# Mutational analysis of a minibinder against a Rhizobium DUF982 domain-containing protein

Target sequence: MIQQNRAGFEPLVLVVPGEQTYRRVASLRQAAEALLIAWPSDDGEEYMDAVKTCFDAMQGKLTAVEARAAFVRAAVEAGLPIIAMVASAGEIDSRGPERRFRR

Starting binder, 92 residues: MKEKKRSELDIIILLIERYYRLQKRKFKKEYGLSDEIIKELDRIMEDFVRKLRKASEEGKEEEFLRQLRRFPIIDFLNFMEKLFKEVIKKEQ

A model of the two together, with the target as the first chain:
């Protein structure tokens, strides 16, 4: 049984066109920075919601899980690919294929 | 270039400015707000952001962040959104 509460802000990798192809997003701060710096345009409804939601989460008014969901919707809206990092597998890359669990 | 970590308050200020700009653009596009109203709202937001930046530069981040969590800065953003909507209703 996987621990249910270990994913506050479950890590993501955002694929950004241009010089930096990949940007790791594993916290509210990193999500806010990505929204401010990496977005290709800033005129989407989901983008606006993610900016506000991330702000609210940083103030403790929403959870990191809620902010992450809004972030993902904004990335989809903007056409930015997101690679969900498997929390366990991300640290076991040196051991071979990504394995989220070992039964 | 980006050699140091921005304070949390700096990031919060940037989010506030971004959200205001997005709301302003949305309401101008959808409702055609008058230049006079936009100018006044811009002035109010600029004064607000200036005070936040001053607090950040003076190293009062923890105190100000505590106030953000308790005080109507978050309510201010909601108020601005409501104000935009009320202005639209009146300009019809």
């Amino acid at each position: 049984m996987i621990q249910q509460n270990r994913a506050g802000f479950e890590p993501l990798v955002l694929v950004v066109p241009g010089e930096q192809t990949y940007r790791r997003v594993a916290s509210l701060r990193q999500a806010a920075e990505a929204l401010l710096i990496a977005w290709p345009s800033d005129d989407g409804e989901e983008y606006m919601d993610a900016v506000k939601t991330c702000f609210d989460a940083m103030q403790g008014k929403l959870t990191a899980v809620e902010a992450r969901a809004a972030f993902v919707r904004a990335a989809v809206e903007a056409g930015l690919p997101i690679i969900a990092m498997v929390a366990s597998a991300g640290e076991i890359d040196s051991r071979g294929p990504e394995r989220r669990f070992r039964r | 270039m980006k050699e140091k970590k921005r304070s949390e308050l700096d990031i919060i200020i940037l989010l506030i400015e971004r959200y205001y700009r997005l709301q302003k653009r949305k309401f101008k596009k959808e409702y055609g707000l008058s230049d006079e109203i936009i100018k006044e709202l811009d002035r109010i937001m600029e004064d607000f952001v200036r005070k936040l930046r001053k607090a950040s530069e003076e190293g009062k981040e923890e105190e100000f962040l505590r106030q953000l969590r308790r005080f109507p800065i978050i309510d201010f953003l909601n108020f601005m959104e409501k104000l935009f909507k009320e202005v639209i209703k009146k300009e019809q």

The site on the DUF982 protein is largely helical. Its hydrophobic residues, including A32, L36, Y47, M48, V51, F55 and M58, are bordered by charged ones such as R29, K52 and the loop residue D42. The binder lays helix 1 across this surface, with further contacts from helices 3 and 4.

All structures and binding changes described here are computed predictions, not experimental observations. Each step mutates the best binder so far, the incumbent, and is compared with it.

## 1. I11K and L77A

Binder I11, in helix 1, rests against target R29, E33 and M58, while L77, in helix 4, meets target F55. In the I11K/L77A variant, the interaction is predicted to be greatly weakened. No reliable bound structure emerges. A lysine beside target R29 and a smaller side chain at F55 could each be costly, but their effects cannot be separated. Both are discarded.

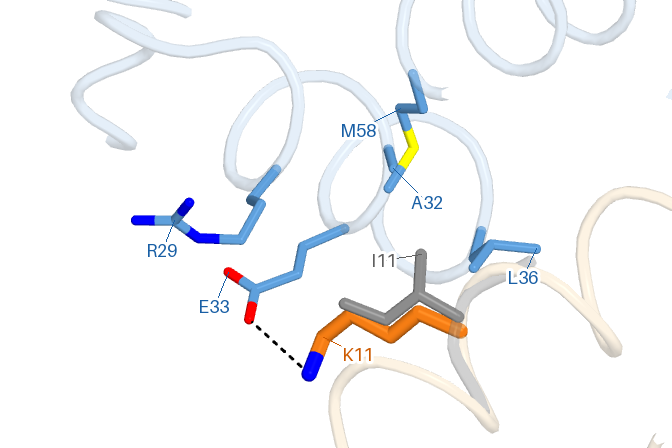
I11K with target R29, A32, E33, L36 and M58, showing the old side chain in gray, the new one in orange and target residues in blue. Each close-up shows one of several predicted models, with close polar atoms joined by dashes; some don't hold up in repeat predictions, and the text doesn't count them.

## 2. E3L

Binder E3 lies in the N-terminal loop and has no persistent target contact. Engineered into the incumbent, E3L leaves predicted binding essentially unchanged. Leucine also stays clear of the target, so its hydrophobicity probably goes unused. It is not adopted.

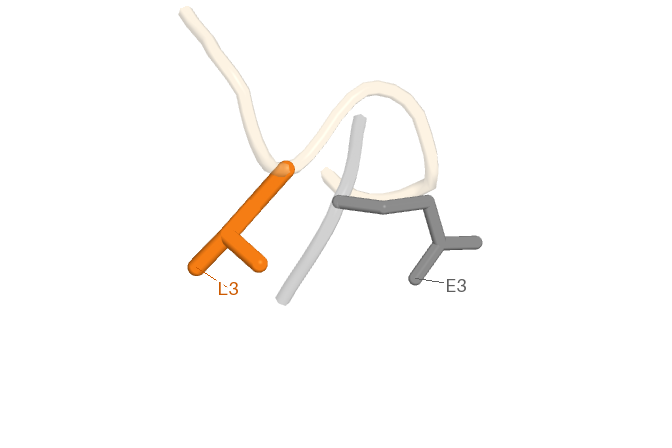
E3L, with the old binder laid onto the new pose and no target residue near enough to draw.

## 3. R6Y

Binder R6, in the same loop, hydrogen-bonds to target R29 through its backbone. R6Y renders the modelled binder no more or less sticky. Tyrosine keeps the bond, as expected for a main-chain interaction, although binder I11 loses touch with target R29. The incumbent stays.

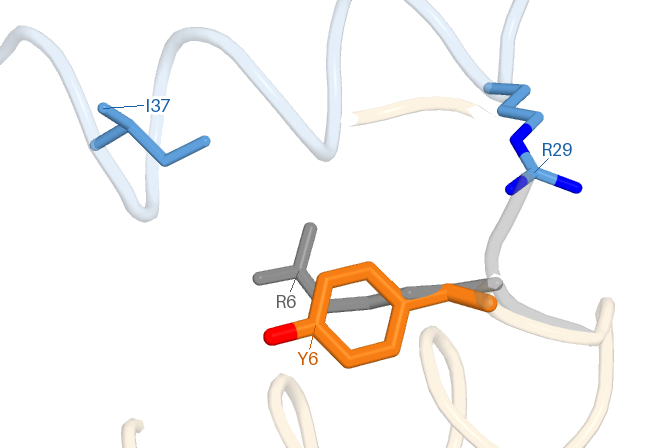
R6Y with target R29 and I37.

## 4. L22H and L68M

Binder L22, in helix 1, lies against target D42, Y47 and M48, and L68, in helix 3, grazes target Q59. In this variant, the computed interaction is weakened. H22 contacts target D43 and M48 but not D42 or Y47, and M68 makes no lasting contact. Binder R18 also shifts, gaining target D42 and losing V51. The more polar histidine may suit this patch less well, though L68M could contribute. Neither is kept.

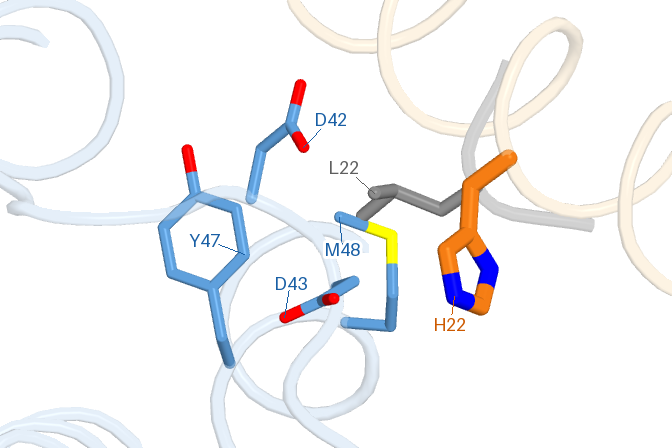
L22H with target D42, D43, Y47 and M48.

## 5. L15N and R21E

Both positions are in binder helix 1, where L15 sits against target A32, L36 and F55, and R21 forms a salt bridge with target D42. Introduced together, the mutations are predicted to loosen binding sharply, and the binder cannot be placed with confidence. Asparagine would bring a polar amide into a hydrophobic patch, and glutamate would face a like charge. Either could explain the result, and both are dropped.

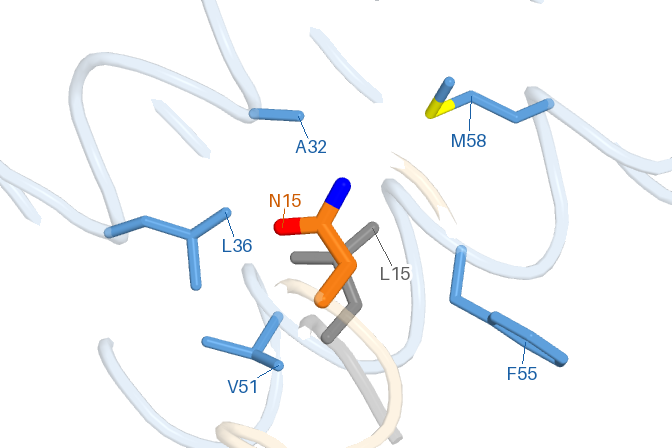
L15N, laid onto the earlier design's pose, with target A32, L36, V51, F55 and M58.

## 6. R18Y and Q23M

In helix 1, binder R18 hydrogen-bonds to target Y47 and the backbone of L36, while lying against L36, Y47 and V51. Binder Q23 touches target M48. The pair makes the binder far less sticky in the prediction, with no dependable binding mode. Tyrosine is unlikely to reproduce arginine's reach and hydrogen bonding, although R18Y is not isolated here. The incumbent is retained.

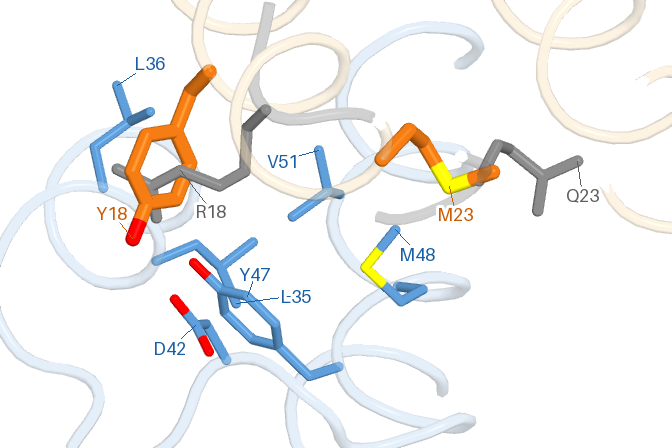
R18Y and Q23M with target L35, L36, D42, Y47, M48 and V51.

## 7. L15A

This step changes only binder L15, the partner of target A32, L36 and F55. In the L15A variant, the modelled interaction is severely weakened, and the arrangement of the complex becomes uncertain. Alanine is nonpolar but small, which suggests that the patch needs filling as well as hydrophobicity. Leucine stays.

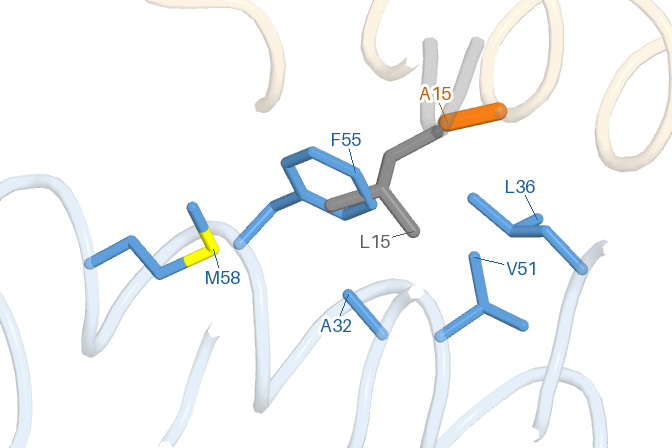
L15A with target A32, L36, V51, F55 and M58.

## 8. Y19L and K51A

Binder Y19, in helix 1, contacts target M48, V51 and K52, whereas binder K51, in helix 2, has no regular target contact. Engineered into the incumbent, the pair tightens predicted binding. L19 keeps target V51 and K52 but leaves M48, and A51 remains off the interface. Binder L68 and I73 now lean on target F55, while binder K26 parts from target M48 and binder E30 no longer approaches the like-charged target E45. The smaller leucine may let the helices settle closer around F55, but K51A could share the credit. This variant becomes the incumbent.

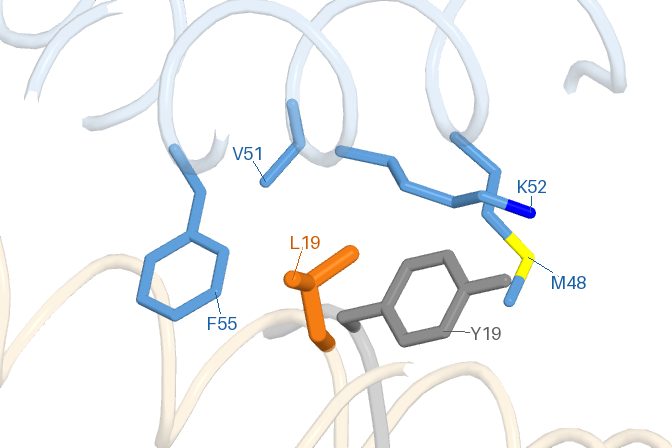
Y19L with target M48, V51, K52 and F55.

## 9. L15R

Binder L15 now touches target V51 as well as A32, L36 and F55. L15R is expected to make the binder much less sticky, and no credible complex is obtained. Arginine has bulk, but its charge would probably be buried without a partner. The mutation is rejected.

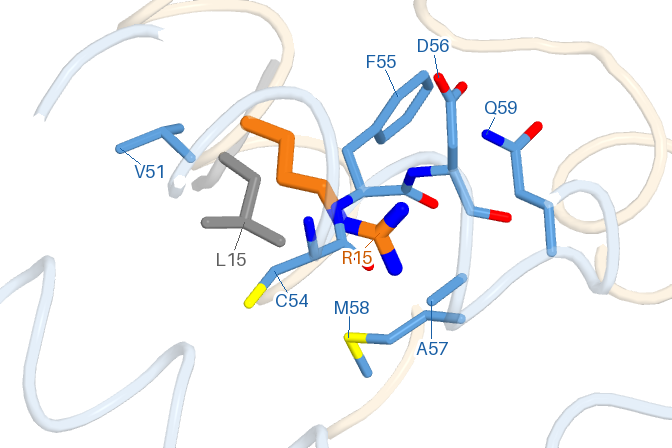
L15R, laid onto the earlier design's pose, with target V51, C54, F55, D56, A57, M58 and Q59.

## 10. L19R

Binder L19 rests on target V51 and K52. In the L19R variant, the predicted interaction is greatly weakened. Arginine keeps only target K52, and binder I73 and I74 lose target F55, although binder E8 gains target M58. A positive charge beside K52, together with poorer hydrophobic contact, is a plausible cause. L19 is retained.

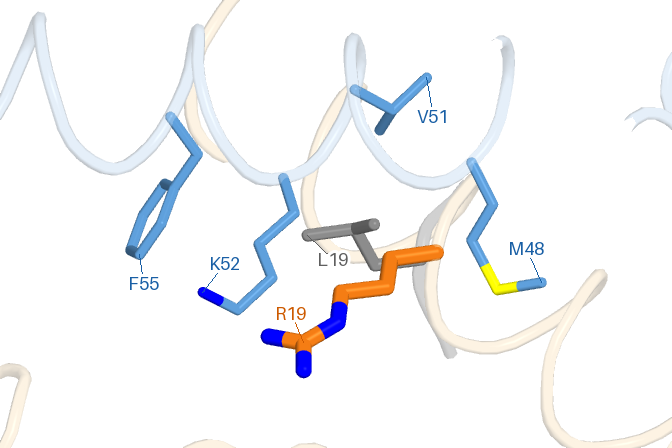
L19R with target M48, V51, K52 and F55.

## 11. K4E and I73M

Binder K4, in the N-terminal loop, brushes target R29, and I73, in helix 4, contacts target F55. Together, the mutations preserve computed binding. E4 still only skims target R29, and M73 holds no stable target contact. The I73 contact thus appears dispensable in this background. Neither mutation is carried forward.

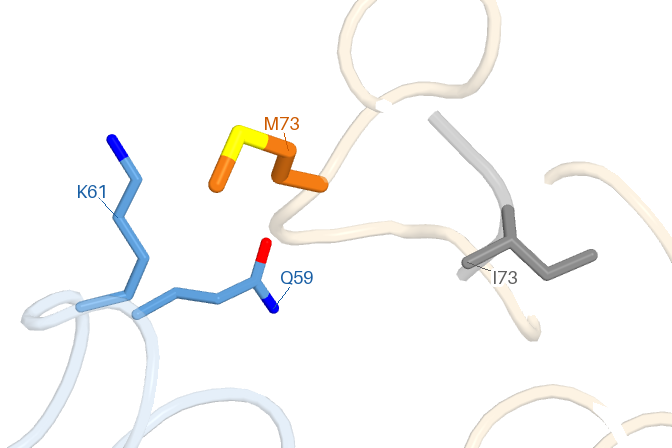
I73M, with the old binder laid onto the new pose, and target Q59 and K61.

## 12. E8D and L15V

Binder E8, near the start of helix 1, touches target I2 and R29, and L15 spans target A32, L36, V51 and F55. The pair renders the modelled binder less sticky. D8 forms a salt bridge with target R29, but V15 reaches only target F55. The shorter, branched valine probably underfills the patch, in keeping with L15A. The incumbent stands.

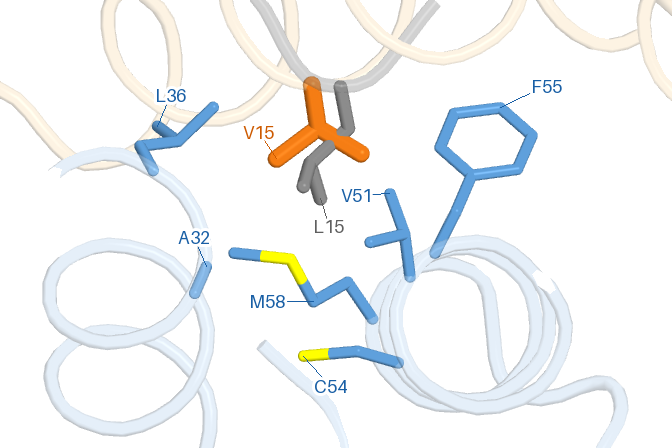
L15V with target A32, L36, V51, C54, F55 and M58.

## 13. E8D

Binder E8, which contacts target I2 and R29, is now mutated alone. In the E8D variant, the interaction is predicted to be strengthened. D8 makes the salt bridge with target R29 and also touches target M58. The shorter side chain seems to position the same charge better, and the result points to L15V as the liability in step 12. E8D joins the incumbent.

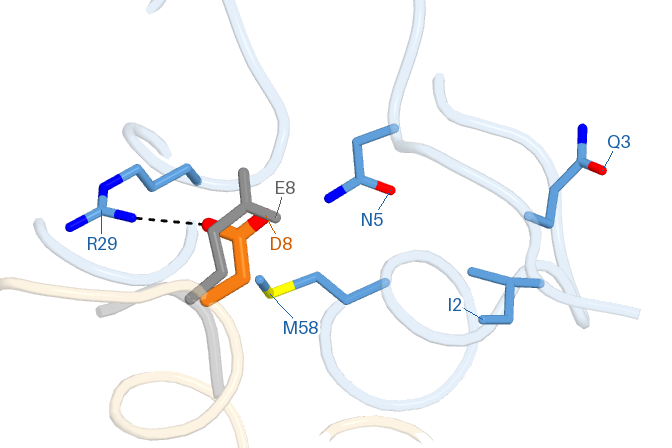
E8D with target I2, Q3, N5, R29 and M58.

## 14. R69S and I73G

Binder R69, in helix 3, now has no sustained target contact, while I73 lies on target F55. Engineered into the incumbent, the pair loosens predicted binding. S69 stays off the target, G73 only grazes F55, and binder L15 loses a contact with target C54. Since step 11 tolerated losing the I73 contact, glycine may instead act by destabilizing helix 4, or R69S may be responsible. Both are discarded.

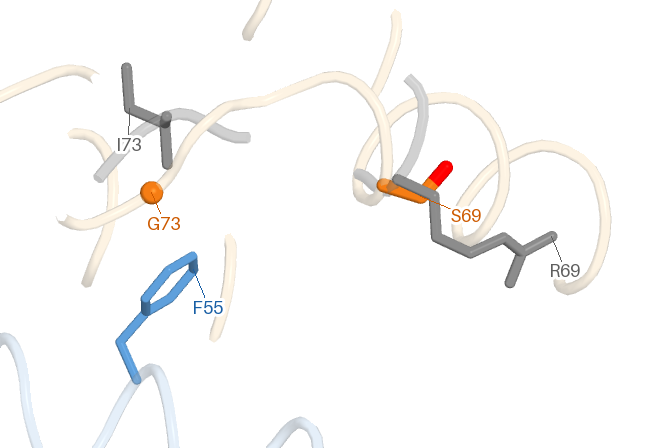
I73G and R69S with target F55.

## 15. K4D and Q23A

Binder K4 now makes no consistent target contact, and Q23 lightly touches target M48. The mutations leave the binder about as sticky as before in the model. D4 remains free and A23 still brushes M48, while binder I12 gains target I2. Both mutated positions appear peripheral, and the incumbent is unchanged.

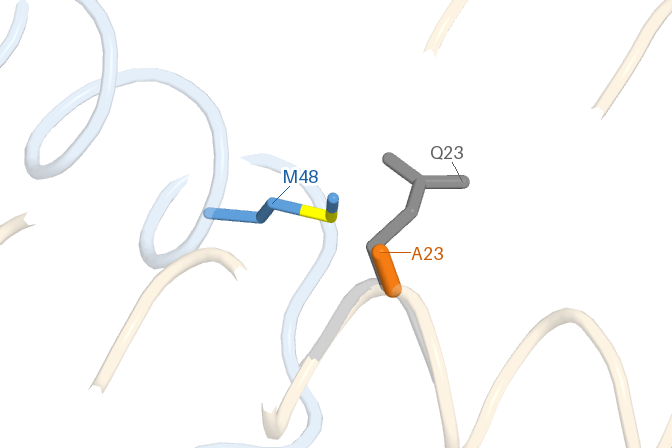
Q23A with target M48.

## 16. P72S

Binder P72, in the loop before helix 4, has no lasting target contact. In the P72S variant, the computed interaction is weakened. Serine does not engage the target either, and binder L15 loses target C54. The contacts offer little explanation, but proline may stiffen the loop that positions helix 4. P72 is kept.

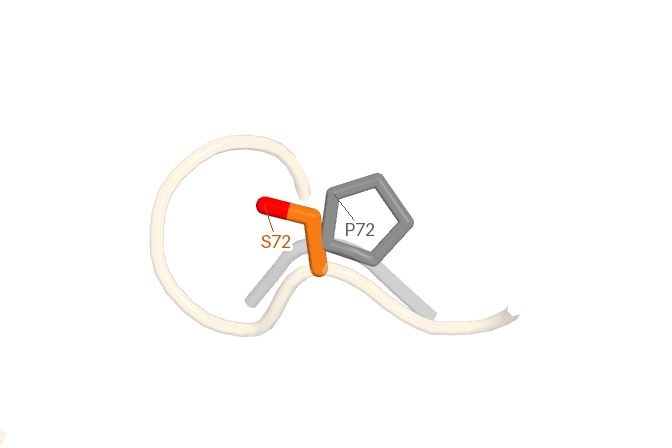
P72S, with no target residue near enough to draw.

## Final design and interface requirements

The best design arises in step 13 and carries E8D, Y19L and K51A. Its interface is modelled with confidence, and its predicted binding is far better than that of the starting binder.

Final sequence: MKEKKRSDLDIIILLIERLYRLQKRKFKKEYGLSDEIIKELDRIMEDFVRALRKASEEGKEEEFLRQLRRFPIIDFLNFMEKLFKEVIKKEQ

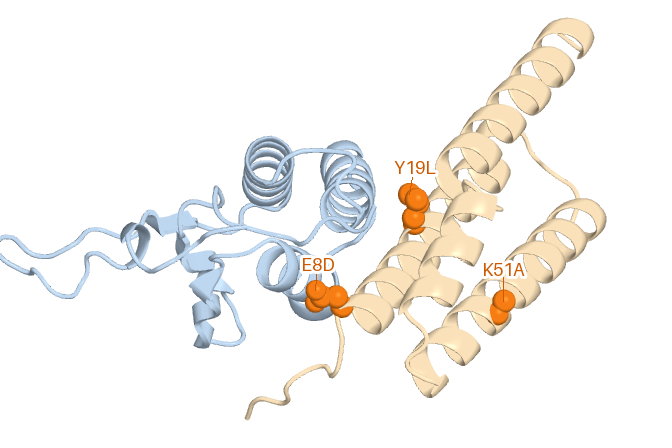
The final complex, with the target in pale blue, the binder in pale orange and side chains that differ from the start as orange spheres.

The predictions favor a hydrophobic face on binder helix 1, flanked by complementary charges. The clearest preference is for leucine at binder position 15, against target A32, L36, C54 and F55, where every smaller, polar or charged replacement tried fares worse. Leucine also suits position 19 beside target K52, where arginine should be avoided. Binder I11, L14 and L22 extend this face, and I12, I16, L68, I73 and I74 surround target F55.

At the edges, the models favor aspartate at binder position 8, paired with target R29. They retain binder R18 for hydrogen bonds to target L36 and Y47, and binder R21 and R25 for salt bridges to target D42. Support for I11, R18, R21 and L22 comes only from paired mutations, and R25 is untested. Binder positions 3, 4, 6 and 23 tolerate the changes tried, whereas the predictions favor keeping P72 and avoiding the R69S/I73G combination.